Mutating a minibinder against ClpS

The target is the bacterial ATP-dependent Clp protease adapter protein ClpS: MFNSDERLLMTAVAMPFWAGMTRPPGTEEDVEGDLSVRPADPELEEPPRYKVVLHNDDFTPMEFVVEVLQTFFYMDSEKAVQIMLAVHTQGKATCGIFTRDIAETKSHLVNEYARECQHPLLCDIDRAD

The starting design is a 63-residue minibinder: QSPERKKRQLKFLKKLLKIFKRQAKKSGGSSKYLKVIELLEEMIKNKNPDPEYFKIVYEILQQ

In silico complex, binder last:
């Protein structure tokens, strides 16, 4: 636990660059191997894309959301504020679109960081189509 | 509202003000950023900004 003097450093945008970086959960398709009755090989289509979404709540400070957007999605200050305001005013906003593995990793890291800082901020992913 | 929450919100509004003053300077005084600055200054003066202010700031930034 930090002593009270460390709070000023937290507002100066601390960056836990790997904190909470764990291996993603295993693949979603654990049963695929045994049920290999598949149609013909689909041609080289781009892998599905996933959007990483932040959700509004009544307790997470706006400045924390800005910090998250800068730290995990590399937004500059103006963009981070714009997306934070979108979350606040629209209920949710997309932070970025990635391959599934990257989106899962970013979502996990954001949620882990938020809980470490004792905020209920929710980050999940959704198929972008 | 707790006094600590109000102090934190005020500190955050002042941080936002610095961000958009910098953007206004970079843009040569774009009216979008000047409007945001003006509104942020009003929010700071009132010490109890209505949630509607944040919606208005958001809308200005979309222009």
């Amino acid at each position: 636990m930090f002593n009270s003097d460390e709070r000023l450093l937290m507002t100066a945008v601390a960056m836990p660059f790997w904190a909470g970086m764990t291996r993603p959960p295993g693949t979603e398709e654990d049963v695929e191997g045994d049920l290999s009755v598949r149609p013909a090989d689909p041609e080289l289509e781009e892998p599905p894309r996933y959007k990483v979404v932040l959700h509004n709540d009544d307790f997470t400070p706006m400045e924390f959301v800005v910090e998250v957007l800068q730290t995990f999605f590399y937004m500059d200050s103006e963009k981070a504020v714009q997306i934070m305001l979108a979350v606040h005013t629209q209920g949710k906003a997309t932070c970025g679109i990635f391959t599934r593995d990257i989106a899962e990793t970013k979502s996990h890291l954001v949620n882990e960081y938020a809980r470490e800082c004792q905020h209920p901020l929710l980050c999940d992913i959704d198929r972008a189509d | 509202q707790s006094p600590e929450r109000k102090k934190r919100q005020l500190k955050f509004l002042k941080k936002l003000l610095k961000i958009f003053k910098r953007q206004a300077k970079k843009s040569g005084g774009s009216s979008k950023y000047l409007k945001v600055i003006e509104l942020l200054e009003e929010m700071i003066k009132n010490k109890n900004p209505d949630p509607e202010y944040f919606k208005i700031v958001y809308e200005i930034l979309q222009q």

The site on ClpS is mostly helical. It includes the nonpolar M62, V66, V81, M84, L85 and A86, the acidic E63 and E78, the polar S77, Q82, H88, T89 and Q90, and loop residues D57, D58, F59 and P61. At the start, binder helix 1 sets F12 against target M62, E63, V66 and M84, and L16 and F20 against target V81. Binder Y33, in helix 2, hydrogen bonds to target E78, while helix 3 gathers F54, V57 and Y58 around target L85.

All structures and binding changes here are computed, not measured. Each variant carries binder mutations and is compared with the reference, the best design so far, beginning with the starting design.

Consider F to L at position 12 with F to Y at position 54, which is predicted to worsen binding. Binder L12 keeps target M62 and E63 but no longer reaches V66 or M84. Binder Y54 retains the old ring's contacts, while V57 leaves target L85. Reduced nonpolar contact may be the cost. Neither mutation is kept.

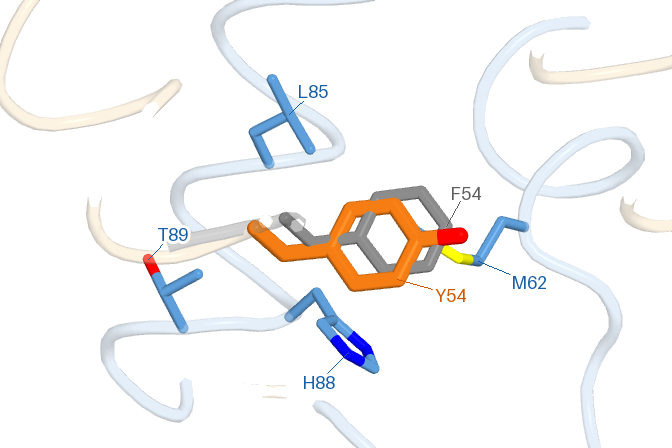
F to Y at position 54, with the old side chain gray, the new one orange, and target M62, L85, H88 and T89 blue. These views use one predicted model apiece and draw its polar contacts as dashes; the description keeps to bonds found in a majority of the models.

With K to G at position 11 and F to Y at position 54, the modelled complex holds about as before. Position 11 has no lasting target contact either way, and binder Y54 again meets target M62, L85 and H88. This suggests that the previous loss came mainly from position 12. The reference is unchanged.

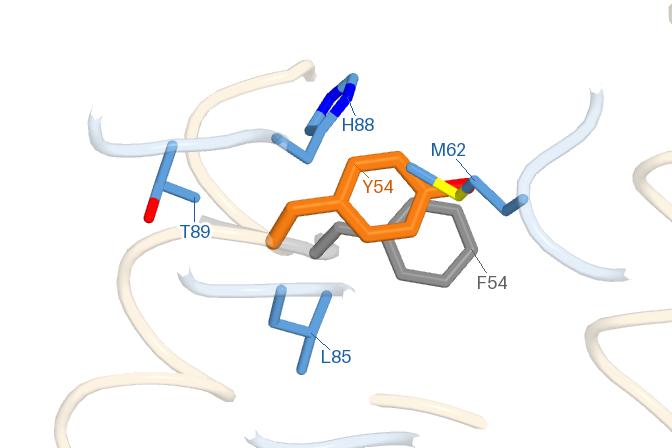
F to Y at position 54, beside target M62, L85, H88 and T89.

From what the model says, P to D at position 51 with Y to L at position 58 likely enhances binding. In helix 3, D51 hydrogen bonds to target H88, where proline had no stable contact. Binder L58 keeps target L85 and A86 and trades Q90 for Q82. Binder K32 also gains a salt bridge to target E78, and binder K55 and Q62 join the interface. The new hydrogen bond or a closer fit by leucine could be responsible. This variant becomes the reference.

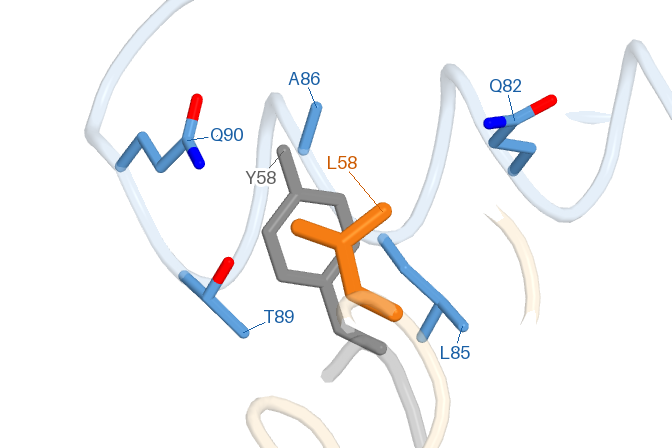
Y to L at position 58, with target Q82, L85, A86, T89 and Q90.

Consider R to H at position 5 with F to H at position 20, which is expected to worsen binding greatly. In helix 1, F20 lay against target E78 and V81, whereas H20 only grazes V81. Position 5 loses its faint contact with target D58. A smaller, more polar ring probably covers the valine poorly, although the mutations are not separated. Both are dropped.

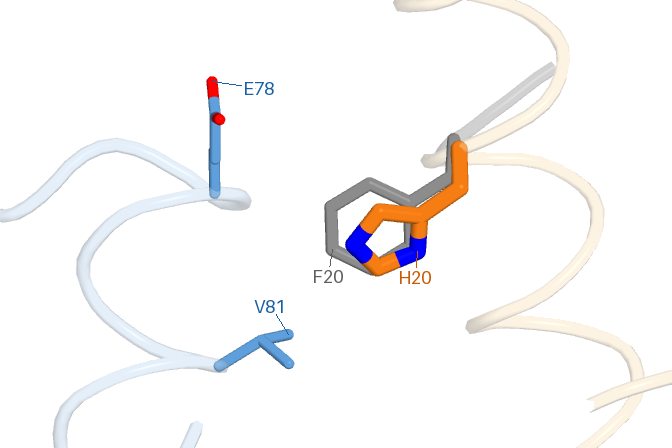
F to H at position 20, near target E78 and V81.

Owing to L to T at position 58 and Q to T at position 62, the modelled complex weakens sharply. Binder L58 spanned target Q82, L85 and A86, but T58 reaches only L85. Binder T62 hardly meets target Q82, and the salt bridge from binder K32 disappears. Threonine may be too short for this face of helix 3. The reference stands.

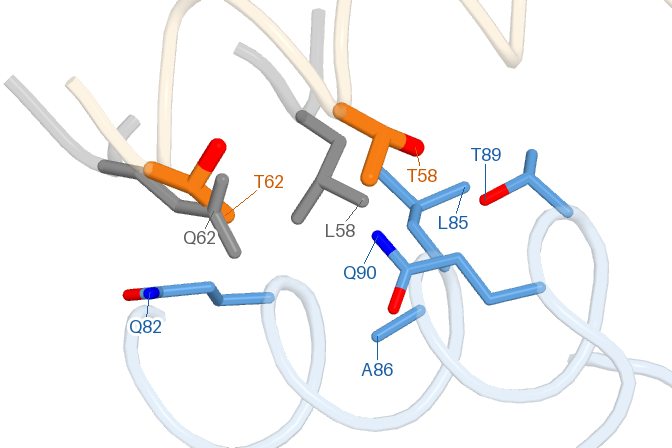
L to T at position 58 and Q to T at position 62, with target Q82, L85, A86, T89 and Q90.

From what the model says, R to Y at position 5 with L to Y at position 61 likely diminishes binding greatly. Binder Y5 spreads over the target loop from D58 to P61. Binder Y61 adds target V81 and a hydrogen bond to the E78 backbone. However, binder K15, I19 and F20 lose packing, so the rings may gain their contacts by displacing helix 1. Neither is kept.

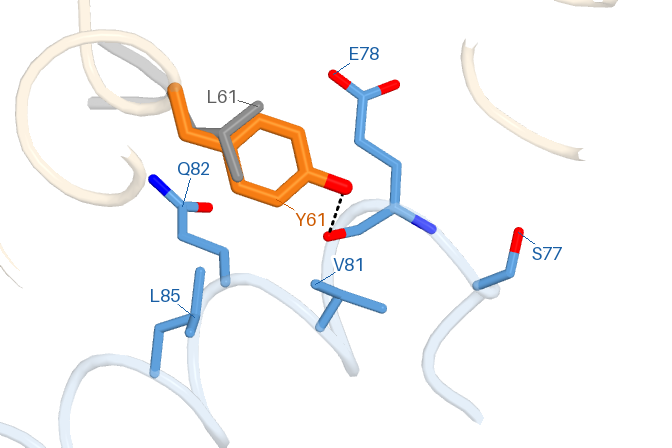
L to Y at position 61, among target S77, E78, V81, Q82 and L85.

Consider L to M at position 58 with L to I at position 61, which is predicted to make binding much worse. Binder M58 gives up target Q82, and binder I61, F20 and K32 all lose target E78. Both replacements remain hydrophobic, which suggests that side-chain shape matters here. The leucines stay.

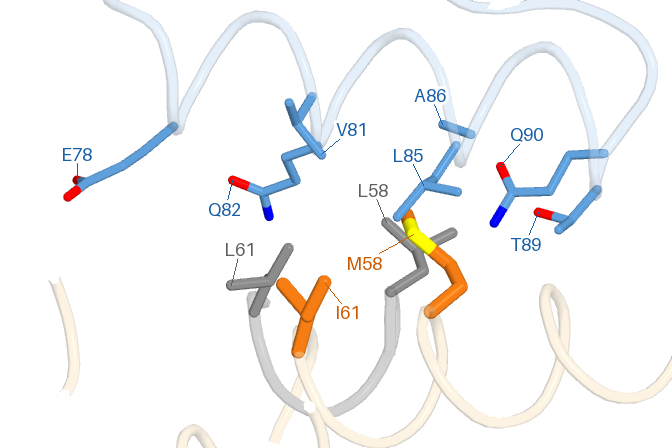
L to M at position 58 and L to I at position 61, with target residues including E78, Q82, L85 and A86.

Owing to F to R at position 12 and K to Y at position 15, the computed complex weakens greatly. Binder R12 leaves target E63, V66 and M84, reaching instead for H88 and the D58 backbone. Binder Y15 covers target M62, E63 and V66 but cannot form lysine's salt bridge to E63. Moving a charge from an acidic partner to a largely nonpolar patch is a plausible cause. The reference is retained.

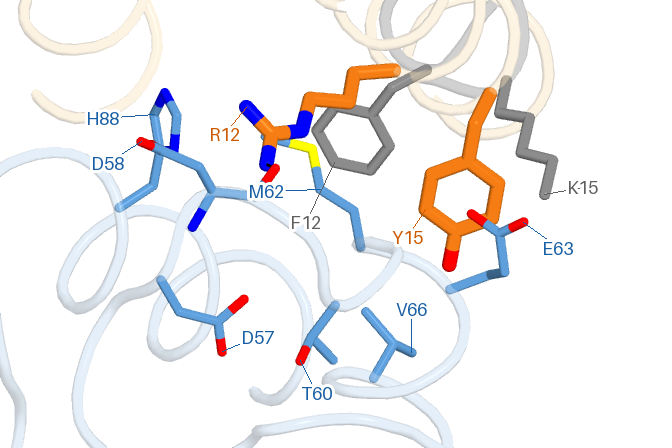
F to R at position 12 and K to Y at position 15, near target D58, M62, E63, V66 and H88, with the old binder laid onto the new pose.

From what the model says, D to Q at position 51 with Q to G at position 62 likely diminishes binding. Binder Q51 still hydrogen bonds to target H88, while binder G62 nearly loses target Q82. The missing charge at 51 or glycine's poor helix propensity could each contribute. Both mutations are discarded.

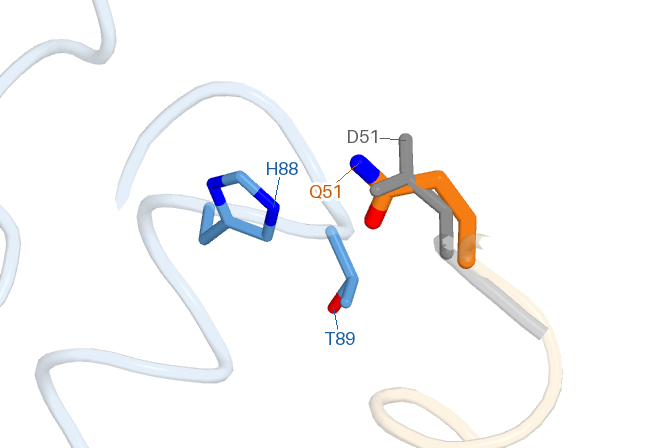
D to Q at position 51, beside target H88 and T89.

Consider F to L at position 54 with K to Q at position 55, which tends to leave predicted binding alone. Binder L54 keeps target L85 but lets go of M62 and H88. Binder Q55 adds a hydrogen bond to target T89, and binder Q9 picks up target M62. Gains and losses may balance, and the reference does not change.

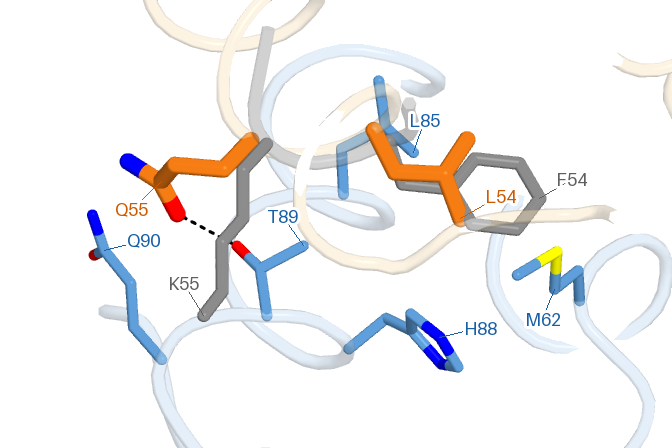
F to L at position 54 and K to Q at position 55, with target M62, L85, H88, T89 and Q90.

With F to L at position 12 and F to W at position 54, the modelled complex stays about as strong. Binder L12 again loses target V66 and M84, while binder W54 holds target M62, L85 and H88. Leucine at 12 is thus tolerated in this setting. The larger ring might compensate, but the contacts do not show how. Neither mutation is carried forward.

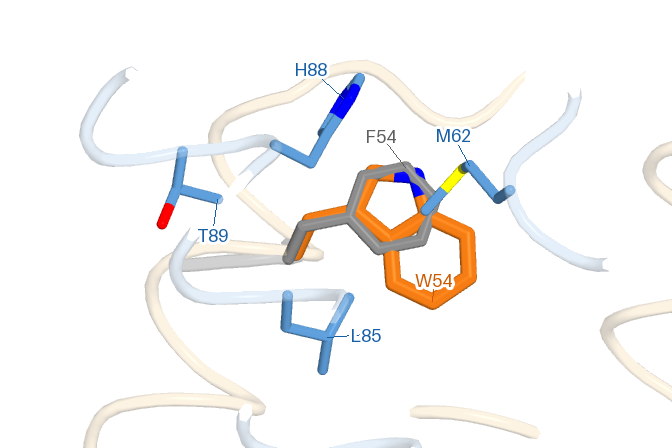
F to W at position 54, with target M62, L85, H88 and T89.

From what the model says, I to N at position 19 with L to H at position 61 likely diminishes binding severely. Binder I19 rested on target S77, and binder L61 on target E78 and Q82. The variant cannot be placed reliably, so its contacts are unknown. Making both positions polar may remove needed packing. The reference stands.

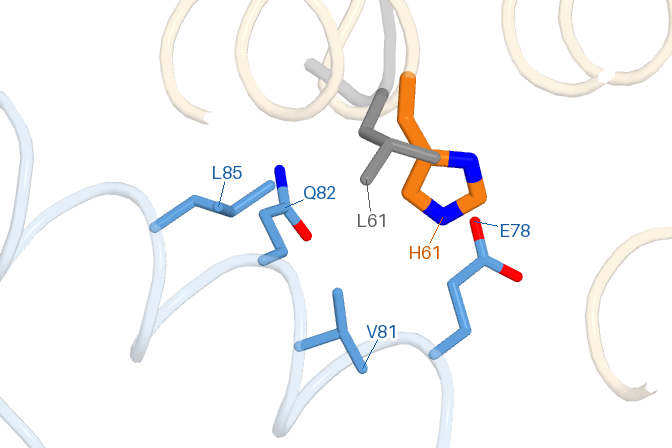
L to H at position 61, with the variant laid onto the earlier design's pose beside target E78, V81, Q82 and L85.

Consider I to M at position 19 with F to L at position 54, which is predicted to improve binding. Binder M19 stays on target S77, and binder L54 retains only target L85. Binder R5, R8 and Q9 now settle against target D58, P61 and M62, respectively, though binder F12 loses target M84 and binder F20 loses target E78. The pair may seat the start of helix 1 better, but neither mutation is tested alone. This variant becomes the reference.

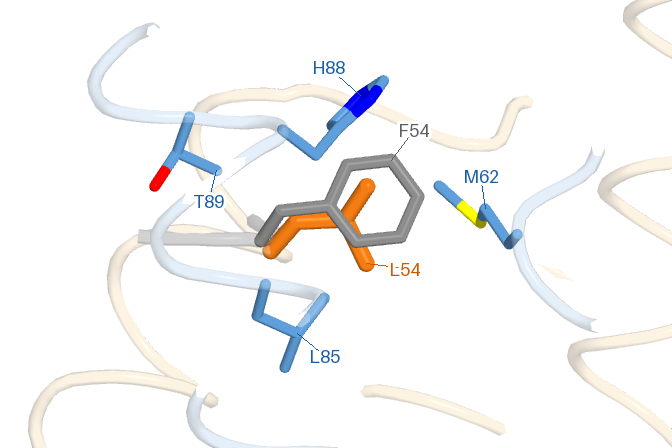
F to L at position 54, near target M62, L85, H88 and T89.

With L to I at position 10 and Q to K at position 23, the computed complex is about as stable as before. Position 10 remains off the interface. Binder K23 only brushes target S77 and E78, where glutamine had no regular contact, and forms no salt bridge. The reference is unchanged.

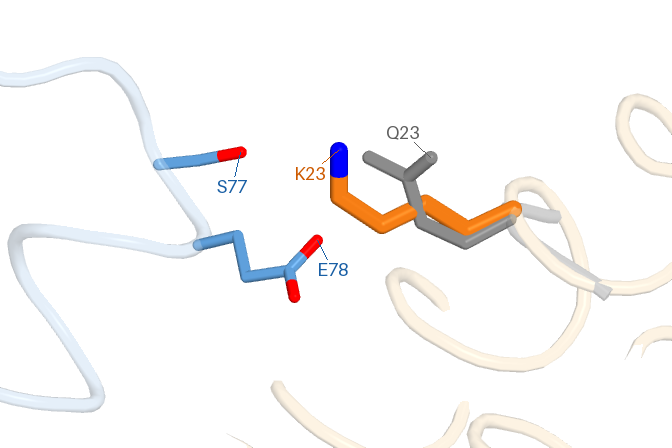
Q to K at position 23, near target S77 and E78.

From what the model says, R to Q at position 22 with S to A at position 30 likely has little effect on binding. Neither position, in helix 1 and a loop respectively, engages the target before or after, which fits the result. Neither mutation is kept.

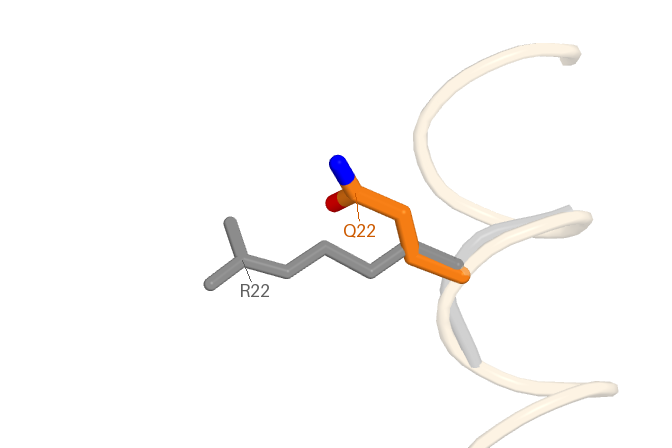
R to Q at position 22, with no target residue close enough to draw.

Consider R to Y at position 8 with L to M at position 54, which is expected to leave binding much the same. Binder Y8 loses arginine's contact with target P61, while binder M54 adds target M62 to L85. Position 54 appears to accept varied hydrophobic shapes. The reference stays.

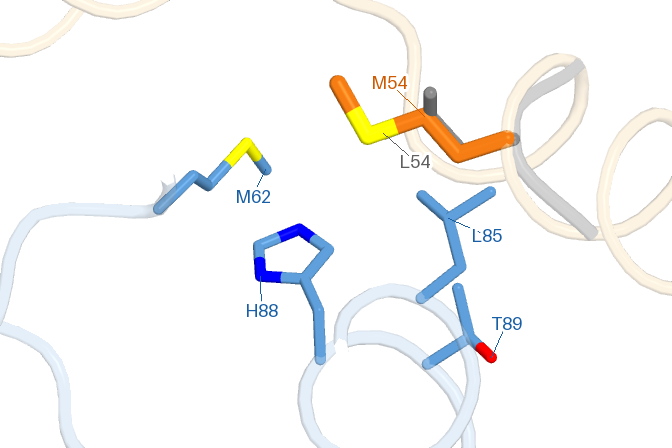
L to M at position 54, with target M62, L85, H88 and T89.

With K to Q at position 55 and Q to A at position 62, the modelled complex holds roughly steady. Binder Q55 replaces packing on target T89 with a hydrogen bond, and binder A62 scarcely reaches target Q82. That contact seems dispensable, so its loss alone is unlikely to explain the earlier variants with threonine or glycine at 62. The reference is retained.

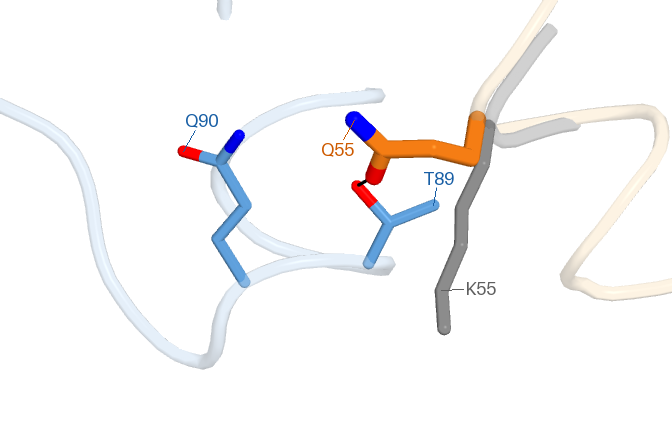
K to Q at position 55, beside target T89 and Q90.

From what the model says, L to I at position 16 with L to E at position 54 likely diminishes binding greatly. Binder I16 still meets target V81. Binder E54 stays on target L85 and hydrogen bonds to H88, but binder D51 loses its own bond to that histidine. The carboxylate may be costly to bury and may compete with D51, though an effect of I16 cannot be excluded. Both mutations are dropped.

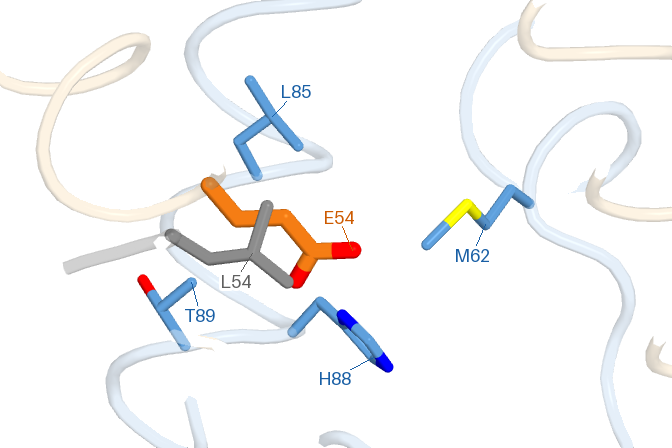
L to E at position 54, with target M62, L85, H88 and T89.

Consider L to V at position 58 with L to M at position 61, which tends to worsen predicted binding. Binder V58 falls short of target Q82. Binder M61 gains target V81 but loses a backbone hydrogen bond with Q82. Binder L54 and Q62 also lose their contacts, suggesting that helix 3 sits less well. Neither mutation is kept.

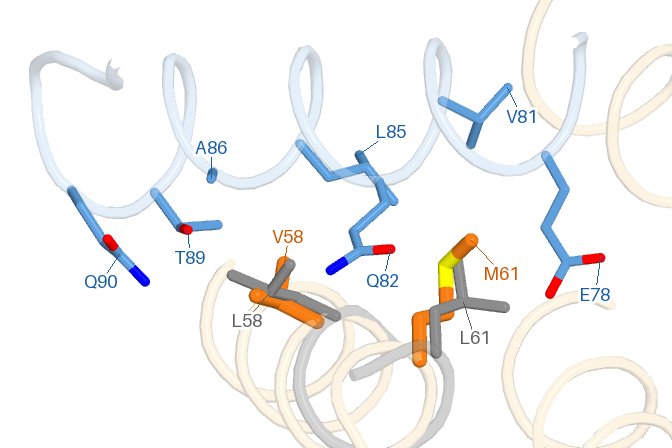
L to V at position 58 and L to M at position 61, with target residues including E78, V81, Q82, L85 and A86.

The best design overall carries I to M at position 19, P to D at position 51, F to L at position 54 and Y to L at position 58. Its interface is modelled with confidence, and it is predicted to bind better than the start.

Its sequence is: QSPERKKRQLKFLKKLLKMFKRQAKKSGGSSKYLKVIELLEEMIKNKNPDDEYLKIVLEILQQ

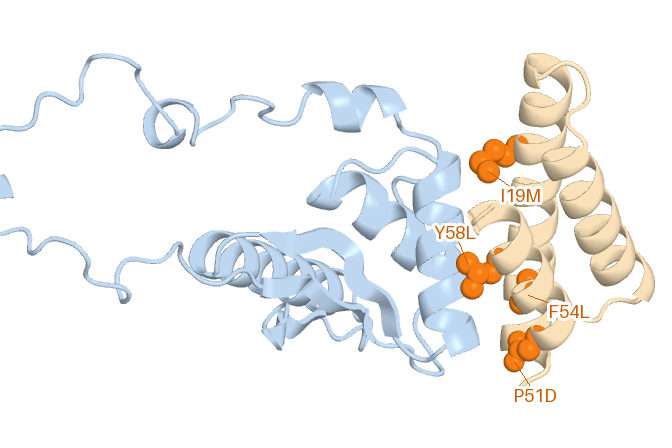
The whole final complex, with the target pale blue, the binder pale orange and side chains that differ from the start as orange spheres.

The predictions favor a hydrophobic binder face with polar partners around its edge. On helix 1, that means F12 over target M62 and V66, L16 and F20 on target V81, and a nonpolar residue such as M19 at target S77. On helix 3, they favor leucines at 58 and 61, which together cover target E78, Q82, L85 and A86. Every variant replacing either leucine fares worse, although each carries two mutations. Position 54, over target L85, is more permissive, accepting aromatic residues, leucine or methionine. At the edge, the favored design pairs binder D51 with target H88, binder R5 with target D58, binder K15 with target E63, and binder K32 and Y33 with target E78.

Binder positions 10, 11, 22, 23, 30 and 55 tolerate the changes tried. With the caution that paired mutations share the blame, the predictions argue against charge at 12 or 54, polar replacements at 19, 20, 58 or 61, glycine at 62, and bulky rings that gain contacts at the expense of helix 1 packing.